# Shaping a minibinder against a DUF5753 protein

The target, a DUF5753 domain-containing protein from Actinomycetes: MPTKRAELDALLRFYEASQEDIDEIKTLAKGANQRGWWQACRGAVPRWFRRYVGLESAAVEIRTFETELIPGLLQTESYTTAIIEALNPELSGEERDRQVKVRAERQTRLLHGGQTRLLAVVSEGAIRRMVGGPEVMREQLRFLLEVRGPAKLEVQVIPNDAGAHPATGFPFVLLRFPNDVAPTLAHTESLTSAAYHDRQADVDTYTLTFDRLRAAALSPSASAALLEQVVSELESV

The starting binder, a helical design of 76 residues: SLRKLIRTARRIRDHPENFSSAEIHAVLNVGALMVDDDDEMDAAMDAVHGDPDRTIAEKVDALVAAVKDFLERYGH

Modelled complex:
Amino acid sequence: MPTKRAELDALLRFYEASQEDIDEIKTLAKGANQRGWWQACRGAVPRWFRRYVGLESAAVEIRTFETELIPGLLQTESYTTAIIEALNPELSGEERDRQVKVRAERQTRLLHGGQTRLLAVVSEGAIRRMVGGPEVMREQLRFLLEVRGPAKLEVQVIPNDAGAHPATGFPFVLLRFPNDVAPTLAHTESLTSAAYHDRQADVDTYTLTFDRLRAAALSPSASAALLEQVVSELESV
Amino acid sequence: SLRKLIRTARRIRDHPENFSSAEIHAVLNVGALMVDDDDEMDAAMDAVHGDPDRTIAEKVDALVAAVKDFLERYGH
Repeated sequence: MPTKRAELDALLRFYEASQEDIDEIKTLAKGANQRGWWQACRGAVPRWFRRYVGLESAAVEIRTFETELIPGLLQTESYTTAIIEALNPELSGEERDRQVKVRAERQTRLLHGGQTRLLAVVSEGAIRRMVGGPEVMREQLRFLLEVRGPAKLEVQVIPNDAGAHPATGFPFVLLRFPNDVAPTLAHTESLTSAAYHDRQADVDTYTLTFDRLRAAALSPSASAALLEQVVSELESV
Repeated sequence: SLRKLIRTARRIRDHPENFSSAEIHAVLNVGALMVDDDDEMDAAMDAVHGDPDRTIAEKVDALVAAVKDFLERYGH
């Protein structure tokens, strides 16, 4: 399929291309996408998600903490499908597939076309929750292992035995913008709402909490080893 | 804050050569998307993205107008 080859080629260029080549690709992509690609998806996703994707598209750094799920930006299509089916079993297959497509497009643009850093901390519970069954989960964890890179994407896992520290069950995202031309935002979700926190005191609290979560987490290399271990355990199931 | 963002937007309008495309994109998007009324947010996004012929100055003016209306209803 041309799309899969084009995605692989873009990923290889992203990690191996010179900085000059990356800058040229970014300039062309910005020209092509000045209209806000996610605006075309108004009927496919709710306004709160369009708001989030629009803000995310402008960020230079995304810090995310998840307790029960793989971060949305890092989900495979099969994993995302299983989550949407569980959260919204009343959606038609067509509506679900449109939502999955928007999430896949957002992932492609951030991983292949951007300079955005992504720092993810996930609880061990999230990598062990059998979303979609063993086959889907194994593919999801292998995807995390394949897309990691120290310059752009870092994934750390908080082990179940981390003790008394900030594994509170309150997932959140921090969005930071170029040269702080806009305030850093903290984003949280509940079943019925999403909130953005832009007060400096709130942002400082989330920032400190994220720093403490990273300190409680395994190193990136130890986290990868734990991911490999869980993949191996799923293969014996 | 939103007021600080508007001051930056006006600097962009007056001297866009002092800002990168990424910075301009961030100010316009955050400014429009942080409007808390959904219909006003959609209108602000249309002001920023809906007309490919708008200059950066015109986009900033449209954004500032949308945000001022919001601030006047809720602000002091």

The target's site combines a helical face, bearing Trp38, Ser57, Ala58 and several arginines, with a loop from Phe177 to Pro183 and the strand residues Leu185 and Tyr196. All structures and binding effects here are computed predictions, with no experimental measurements behind them.

Each trial makes changes to the working design, the best binder so far, and is compared with it. Changes carry forward only where stated.

## Helices 1 and 2 across the site

What do H25F and M34A do together? Binder His25 hydrogen-bonds to target Ser57 and touches Ala58, while binder Met34 rests against target Leu55, Leu185 and Tyr196. The pair comes out behind in the prediction. Phe25 keeps only the Ala58 contact, and Ala34 has no lasting partner. Losing either the hydrogen bond or methionine's nonpolar reach could be responsible.

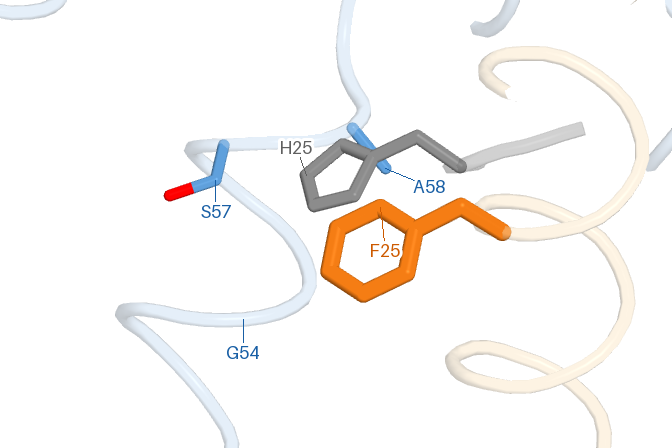
H25F beside target Gly54, Ser57 and Ala58, with the old side chain gray, the new one orange and target residues blue. Throughout, dashed lines are the polar contacts of just the one model drawn; some don't hold up in repeat predictions, and the text doesn't count them.

How do L5Y and H25K fare? Binder Leu5 lies against target Ala182, and His25 meets target Ser57 and Ala58. The variant is a far poorer predicted binder. It cannot be placed reliably on the target, so contacts cannot show whether the added bulk or the added charge matters.

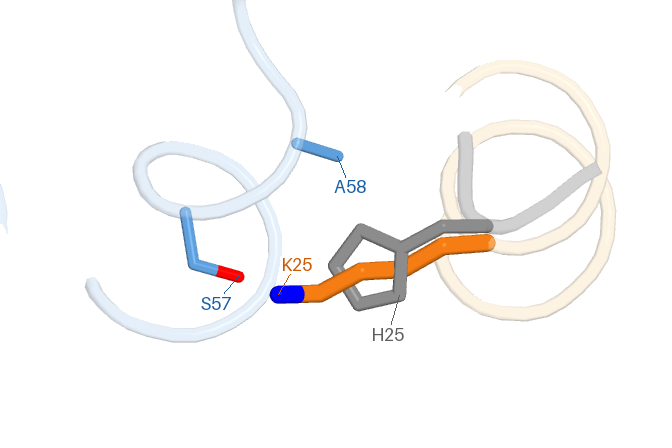
H25K laid onto the earlier design's pose, near target Ser57 and Ala58.

What follows from V27L and V30R? Binder Val27 touches target Val181, and Val30 sits among target Leu55, Phe177 and Ala182. The predicted effect is strongly negative. Leu27 keeps its contact. Arg30 leaves Leu55 but reaches target Leu185, hydrogen-bonds to the Pro183 backbone and forms a salt bridge with Asp198. These gains may not repay the cost of taking a charge out of water into a largely nonpolar patch.

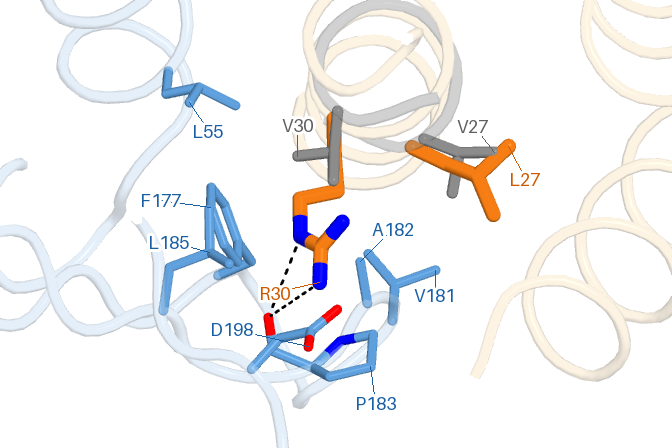
V30R and V27L among target Leu55, Phe177, Val181, Ala182, Pro183, Leu185 and Asp198.

What happens with K4F and H25Y? Binder Lys4 has no lasting target contact, and His25 bonds to target Ser57 beside Ala58. This variant comes out ahead in the prediction and becomes the working design. In a shifted pose, Phe4 covers target Val181, while Tyr25 keeps the hydrogen bond and lies against both Ser57 and Ala58. Either ring may help by adding close contact, with tyrosine also preserving a polar link.

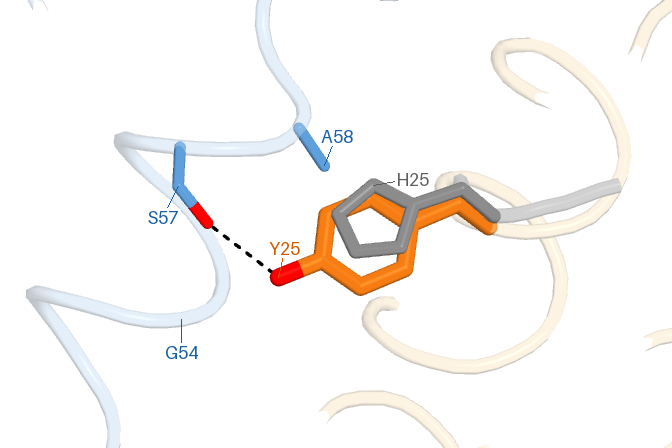
H25Y beside target Gly54, Ser57 and Ala58.

## The target's loop and arginine cluster

Where do F4R and M41Q lead? Binder Phe4 touches target Val181, and Met41 lies along target Arg50 and Arg51. Predicted binding is about the same. Arg4 grazes target Asp180, Ala182 and Pro183, and Gln41 only brushes target Arg47 and Arg51. The pose shifts, and new contacts with target Arg35 may offset the lost packing.

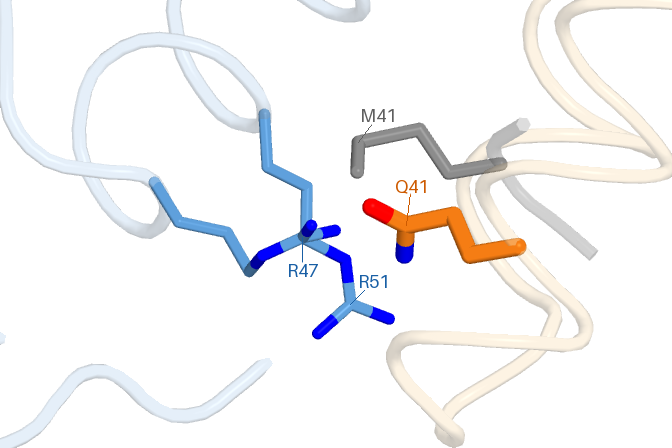
M41Q near target Arg47 and Arg51, with the old binder laid onto the new pose.

What if F4R comes with V30R? Binder Phe4 meets target Val181, and Val30 meets target Phe177 and Ala182. The pair is expected to reduce affinity greatly. Arg4 just reaches target Pro183, while Arg30 again pairs with target Asp198 but leaves Phe177. Both trials containing V30R fall far behind, which suggests that this patch disfavors arginine, though neither tests it alone.

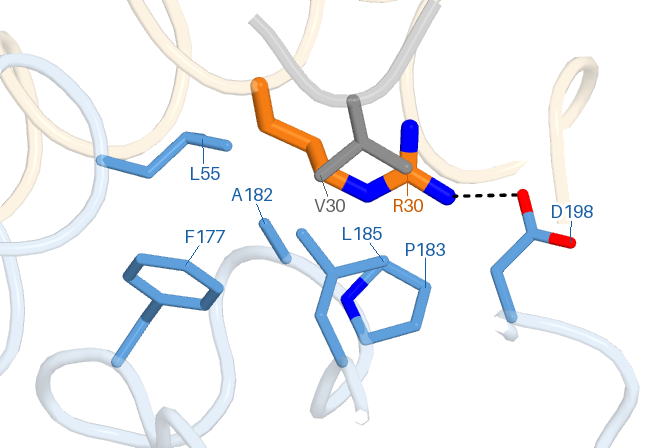
V30R among target Leu55, Phe177, Ala182, Pro183, Leu185 and Asp198.

How does the binder respond to F4K and M41E? Its Phe4 rests on target Val181, and its Met41 on target Arg50 and Arg51. The result is a poorer predicted binder. Lys4 has no steady partner, while Glu41 forms salt bridges with target Arg47 and Arg51. Charge pairs must compete with water, so these may be worth less than the nonpolar contact given up.

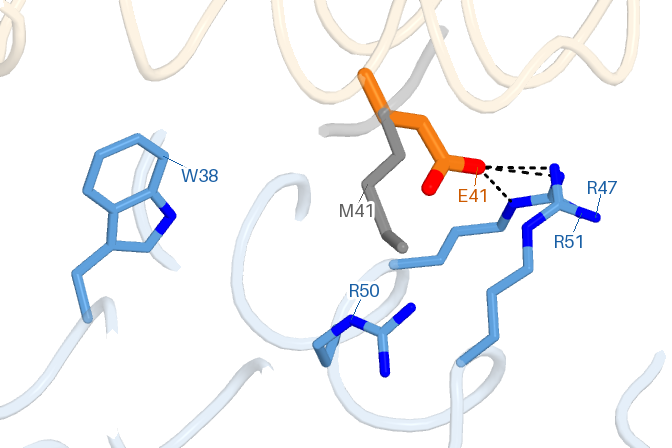
M41E beside target Trp38, Arg47, Arg50 and Arg51.

## The rim and centre of the helical face

What comes of H49F and P52A? Binder His49 skims target Arg35, Trp37 and Arg109, and Pro52, in a binder loop, leans on Arg35. The variant comes out far behind in the prediction. Phe49 only grazes Arg35, Ala52 loses contact, and the pose shifts. Proline's rigid ring may help hold the loop in place, but its role cannot be separated from histidine's.

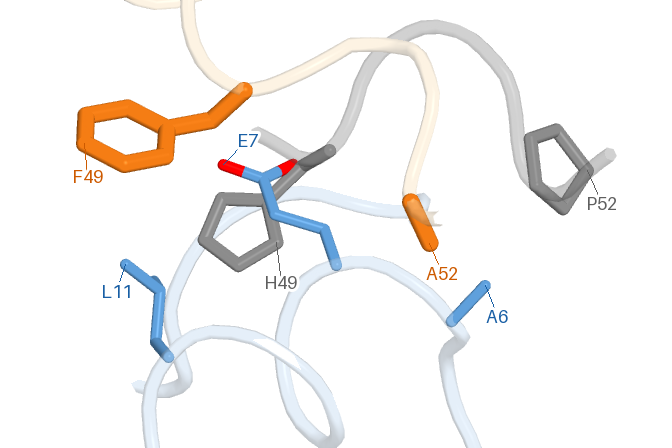
H49F and P52A with target Ala6, Glu7 and Leu11, the old binder laid onto the new pose.

What is the effect of L33F and K59Y? Binder Leu33 nestles against target Arg51, Leu185 and Tyr196, while Lys59, on binder helix 4, has no steady partner. The predicted effect is negative. Phe33 exchanges Leu185 for target Tyr52, Leu55 and His187, and Tyr59 reaches target Leu28. The broader contact does not explain the result, although a rigid ring might fit position 33 less comfortably.

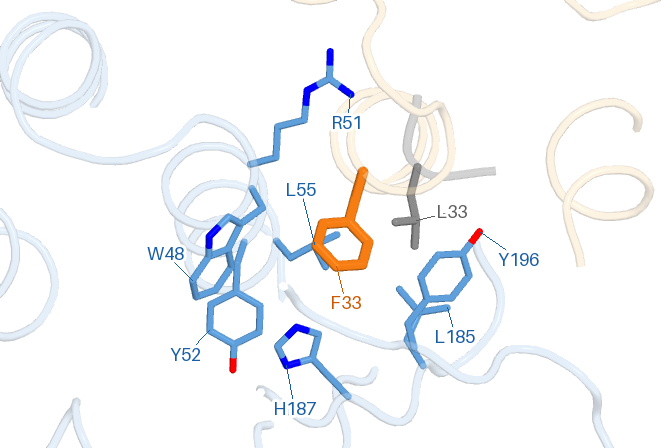
L33F among target Trp48, Arg51, Tyr52, Leu55, Leu185, His187 and Tyr196.

How do Y25F and D46H play out? Binder Tyr25 hydrogen-bonds to target Ser57, and Asp46 forms a salt bridge with target Arg42. A large reduction in affinity is expected. Phe25 still touches Ser57 and Ala58 but lacks the bonding hydroxyl, and His46 merely brushes target Gln39. Either lost polar link could matter, and the first echoes the earlier trial with Phe25.

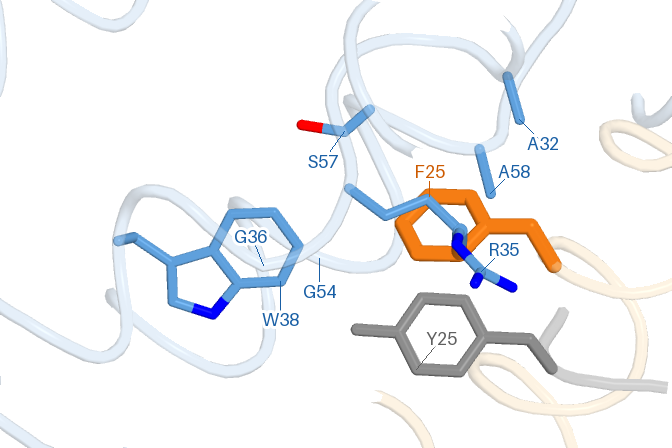
Y25F near target Trp38, Gly54, Ser57 and Ala58, with the old binder laid onto the new pose.

## The binder's acidic stretch and its neighbours

What do D38Q and D42I bring? Binder Asp38 forms salt bridges with target Arg47 and Arg51, as Asp42 does with target Arg42 and Arg50. The prediction is essentially level. Gln38 stays against Arg47, and Ile42 lightly touches target Trp38 and Arg42. These bridges may be dispensable, or new contacts from binder Asp46 and His49 to Trp38 may compensate.

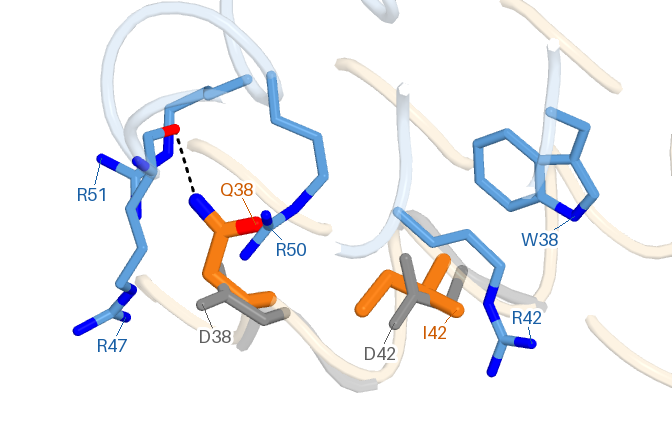
D38Q and D42I beside target Trp38, Arg42, Arg47, Arg50 and Arg51.

What about L5F and D36S? Binder Leu5 grazes target Ala182 and Pro183, while Asp36, in the loop after binder helix 2, pairs with target Arg47 and Arg51. This is a much poorer predicted binder. The pose shifts, Phe5 finds no steady contact, and Ser36 touches Arg51 without a salt bridge. The acid may anchor this loop, or a ring may suit position 5 badly, as the L5Y trial also allows.

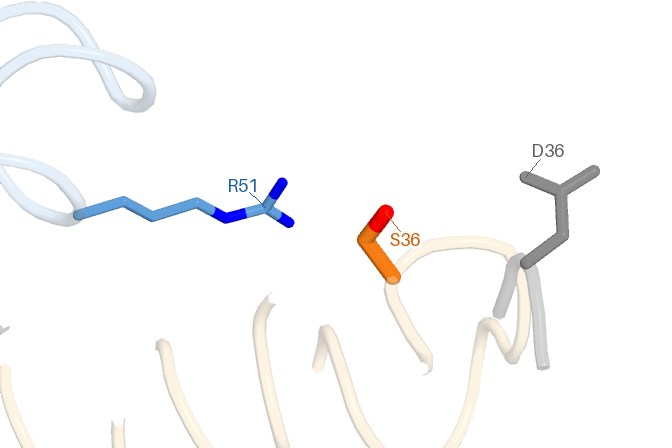
D36S near target Arg51, with the old binder laid onto the new pose.

How do S1N and M34Y compare with the working design? Binder Ser1 brushes target Pro183 and Asp198, and Met34 sits more firmly against both. The changes land far behind in the prediction. Asn1 behaves like serine, whereas Tyr34 trades the packing for a hydrogen bond to Asp198. Its bulk may drive the accompanying shift, in which binder Asp38 loses its bridges to target Arg47 and Arg51.

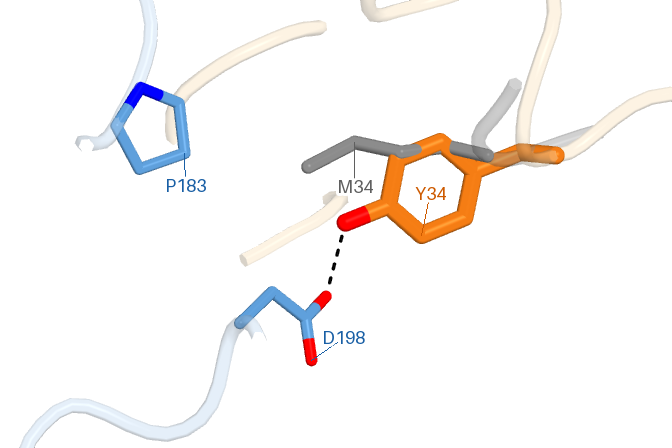
M34Y beside target Pro183 and Asp198.

## Helices 1, 3 and 4 around the interface

What results from I56W and K59V? Neither original residue, both on binder helix 4, holds a contact with the target. Predicted affinity hardly moves. Trp56 and Val59 make no lasting contact either, which probably explains the tolerance.

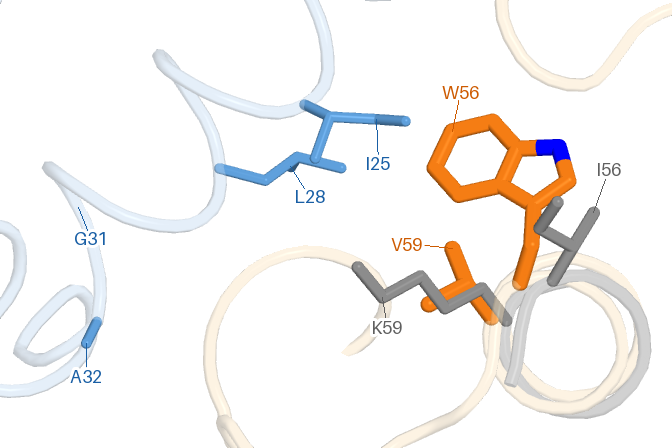
I56W and K59V with target Ile25, Leu28, Gly31 and Ala32.

Where do F4W and M45F take the design? Binder Phe4 touches target Val181, and Met45 fits against target Trp37, Trp38 and Gly54. The predicted effect is sharply negative. The binder adopts a different pose, with Trp4 bonding to the Val181 backbone and touching target Ala182 and Pro183, while Phe45 has no steady partner. Flexible methionine may follow the tryptophan surface better than a ring, though either change could redirect the binder.

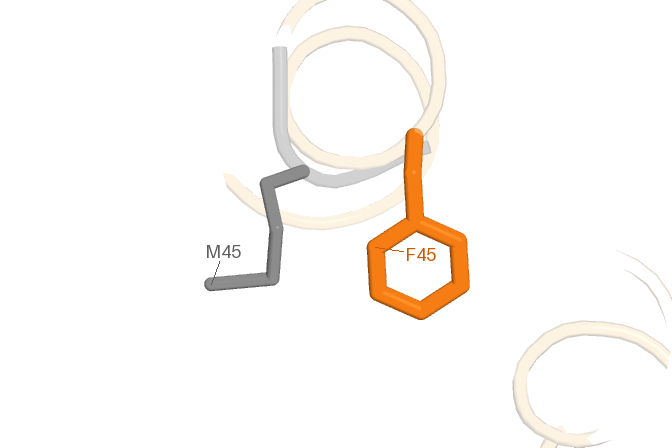
M45F, with the old binder laid onto the new pose and no target residue close enough to draw.

What happens with T8Q and S21L? Binder Thr8 just reaches target Val181, and Ser21 has no lasting contact. The pair is expected to enhance affinity, and both changes enter the working design. Gln8 lies against Val181 and hydrogen-bonds to its backbone, while binder Phe4, Leu5 and Phe19 gain contacts on the same target loop. Glutamine's longer reach is a plausible reason, although Leu21, still without a partner, could help indirectly.

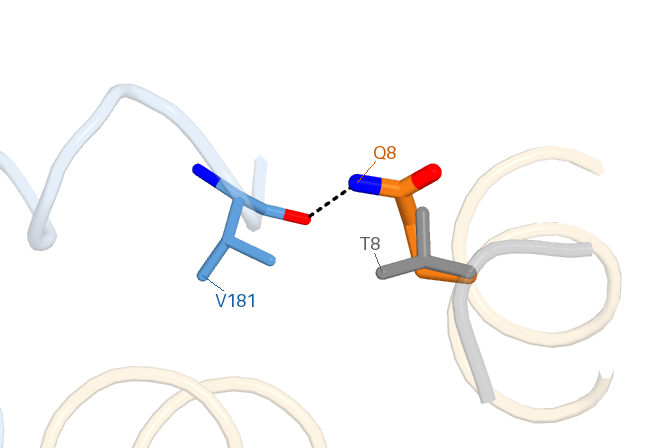
T8Q beside target Val181.

What do R10E and A66I do? Neither Arg10 nor Ala66 of the binder steadily touches the target. The variant comes out behind in the prediction. The new residues also lack partners, yet the pose shifts, breaking the Tyr25 hydrogen bond to target Ser57 and the Asp36 bridge to target Arg47. An indirect effect through the binder's own fold or charge is possible.

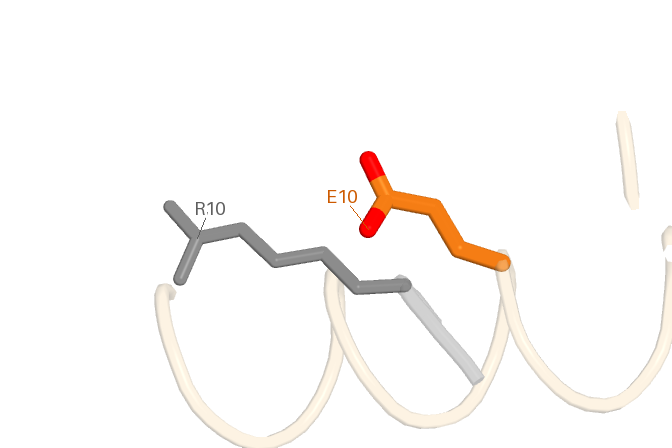
R10E, with the old binder laid onto the new pose and no target residue near enough to show.

## The interface as a whole

The best design carries K4F, T8Q, S21L and H25Y. It is a far better predicted binder than the start, and its interface is modelled with confidence.

Its sequence: SLRFLIRQARRIRDHPENFSLAEIYAVLNVGALMVDDDDEMDAAMDAVHGDPDRTIAEKVDALVAAVKDFLERYGH

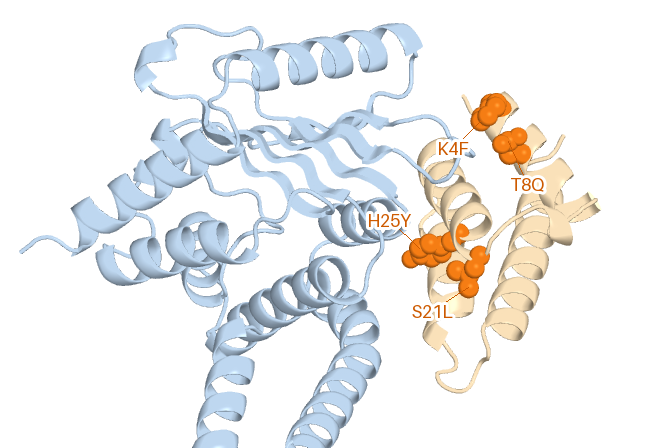
The final complex, with the target pale blue, the binder pale orange and side chains that differ from the start as orange spheres.

Because changes come in pairs, the preferences of single positions are inferences. Along the target's loop, the predictions favor nonpolar cover together with a backbone hydrogen bond: binder Phe4 and Leu5 against target Pro183, and binder Gln8 reaching target Val181. At position 25 they favor a ring that can also hydrogen-bond to target Ser57, as tyrosine does.

In the centre, the predictions favor nonpolar side chains without rings: binder Val30, Leu33 and Met34, along with Met45 against target Trp38. Facing the target's arginines, they favor keeping binder Asp36 and Asp46, whereas Asp38 and Asp42 can be replaced together with little predicted effect.

The choices to avoid, by these predictions, are arginine at binder position 30, phenylalanine or lysine at 25, and the aromatic replacements tried at 5, 33, 34 and 45. A new salt bridge or hydrogen bond looks most promising when the surrounding packing survives with it.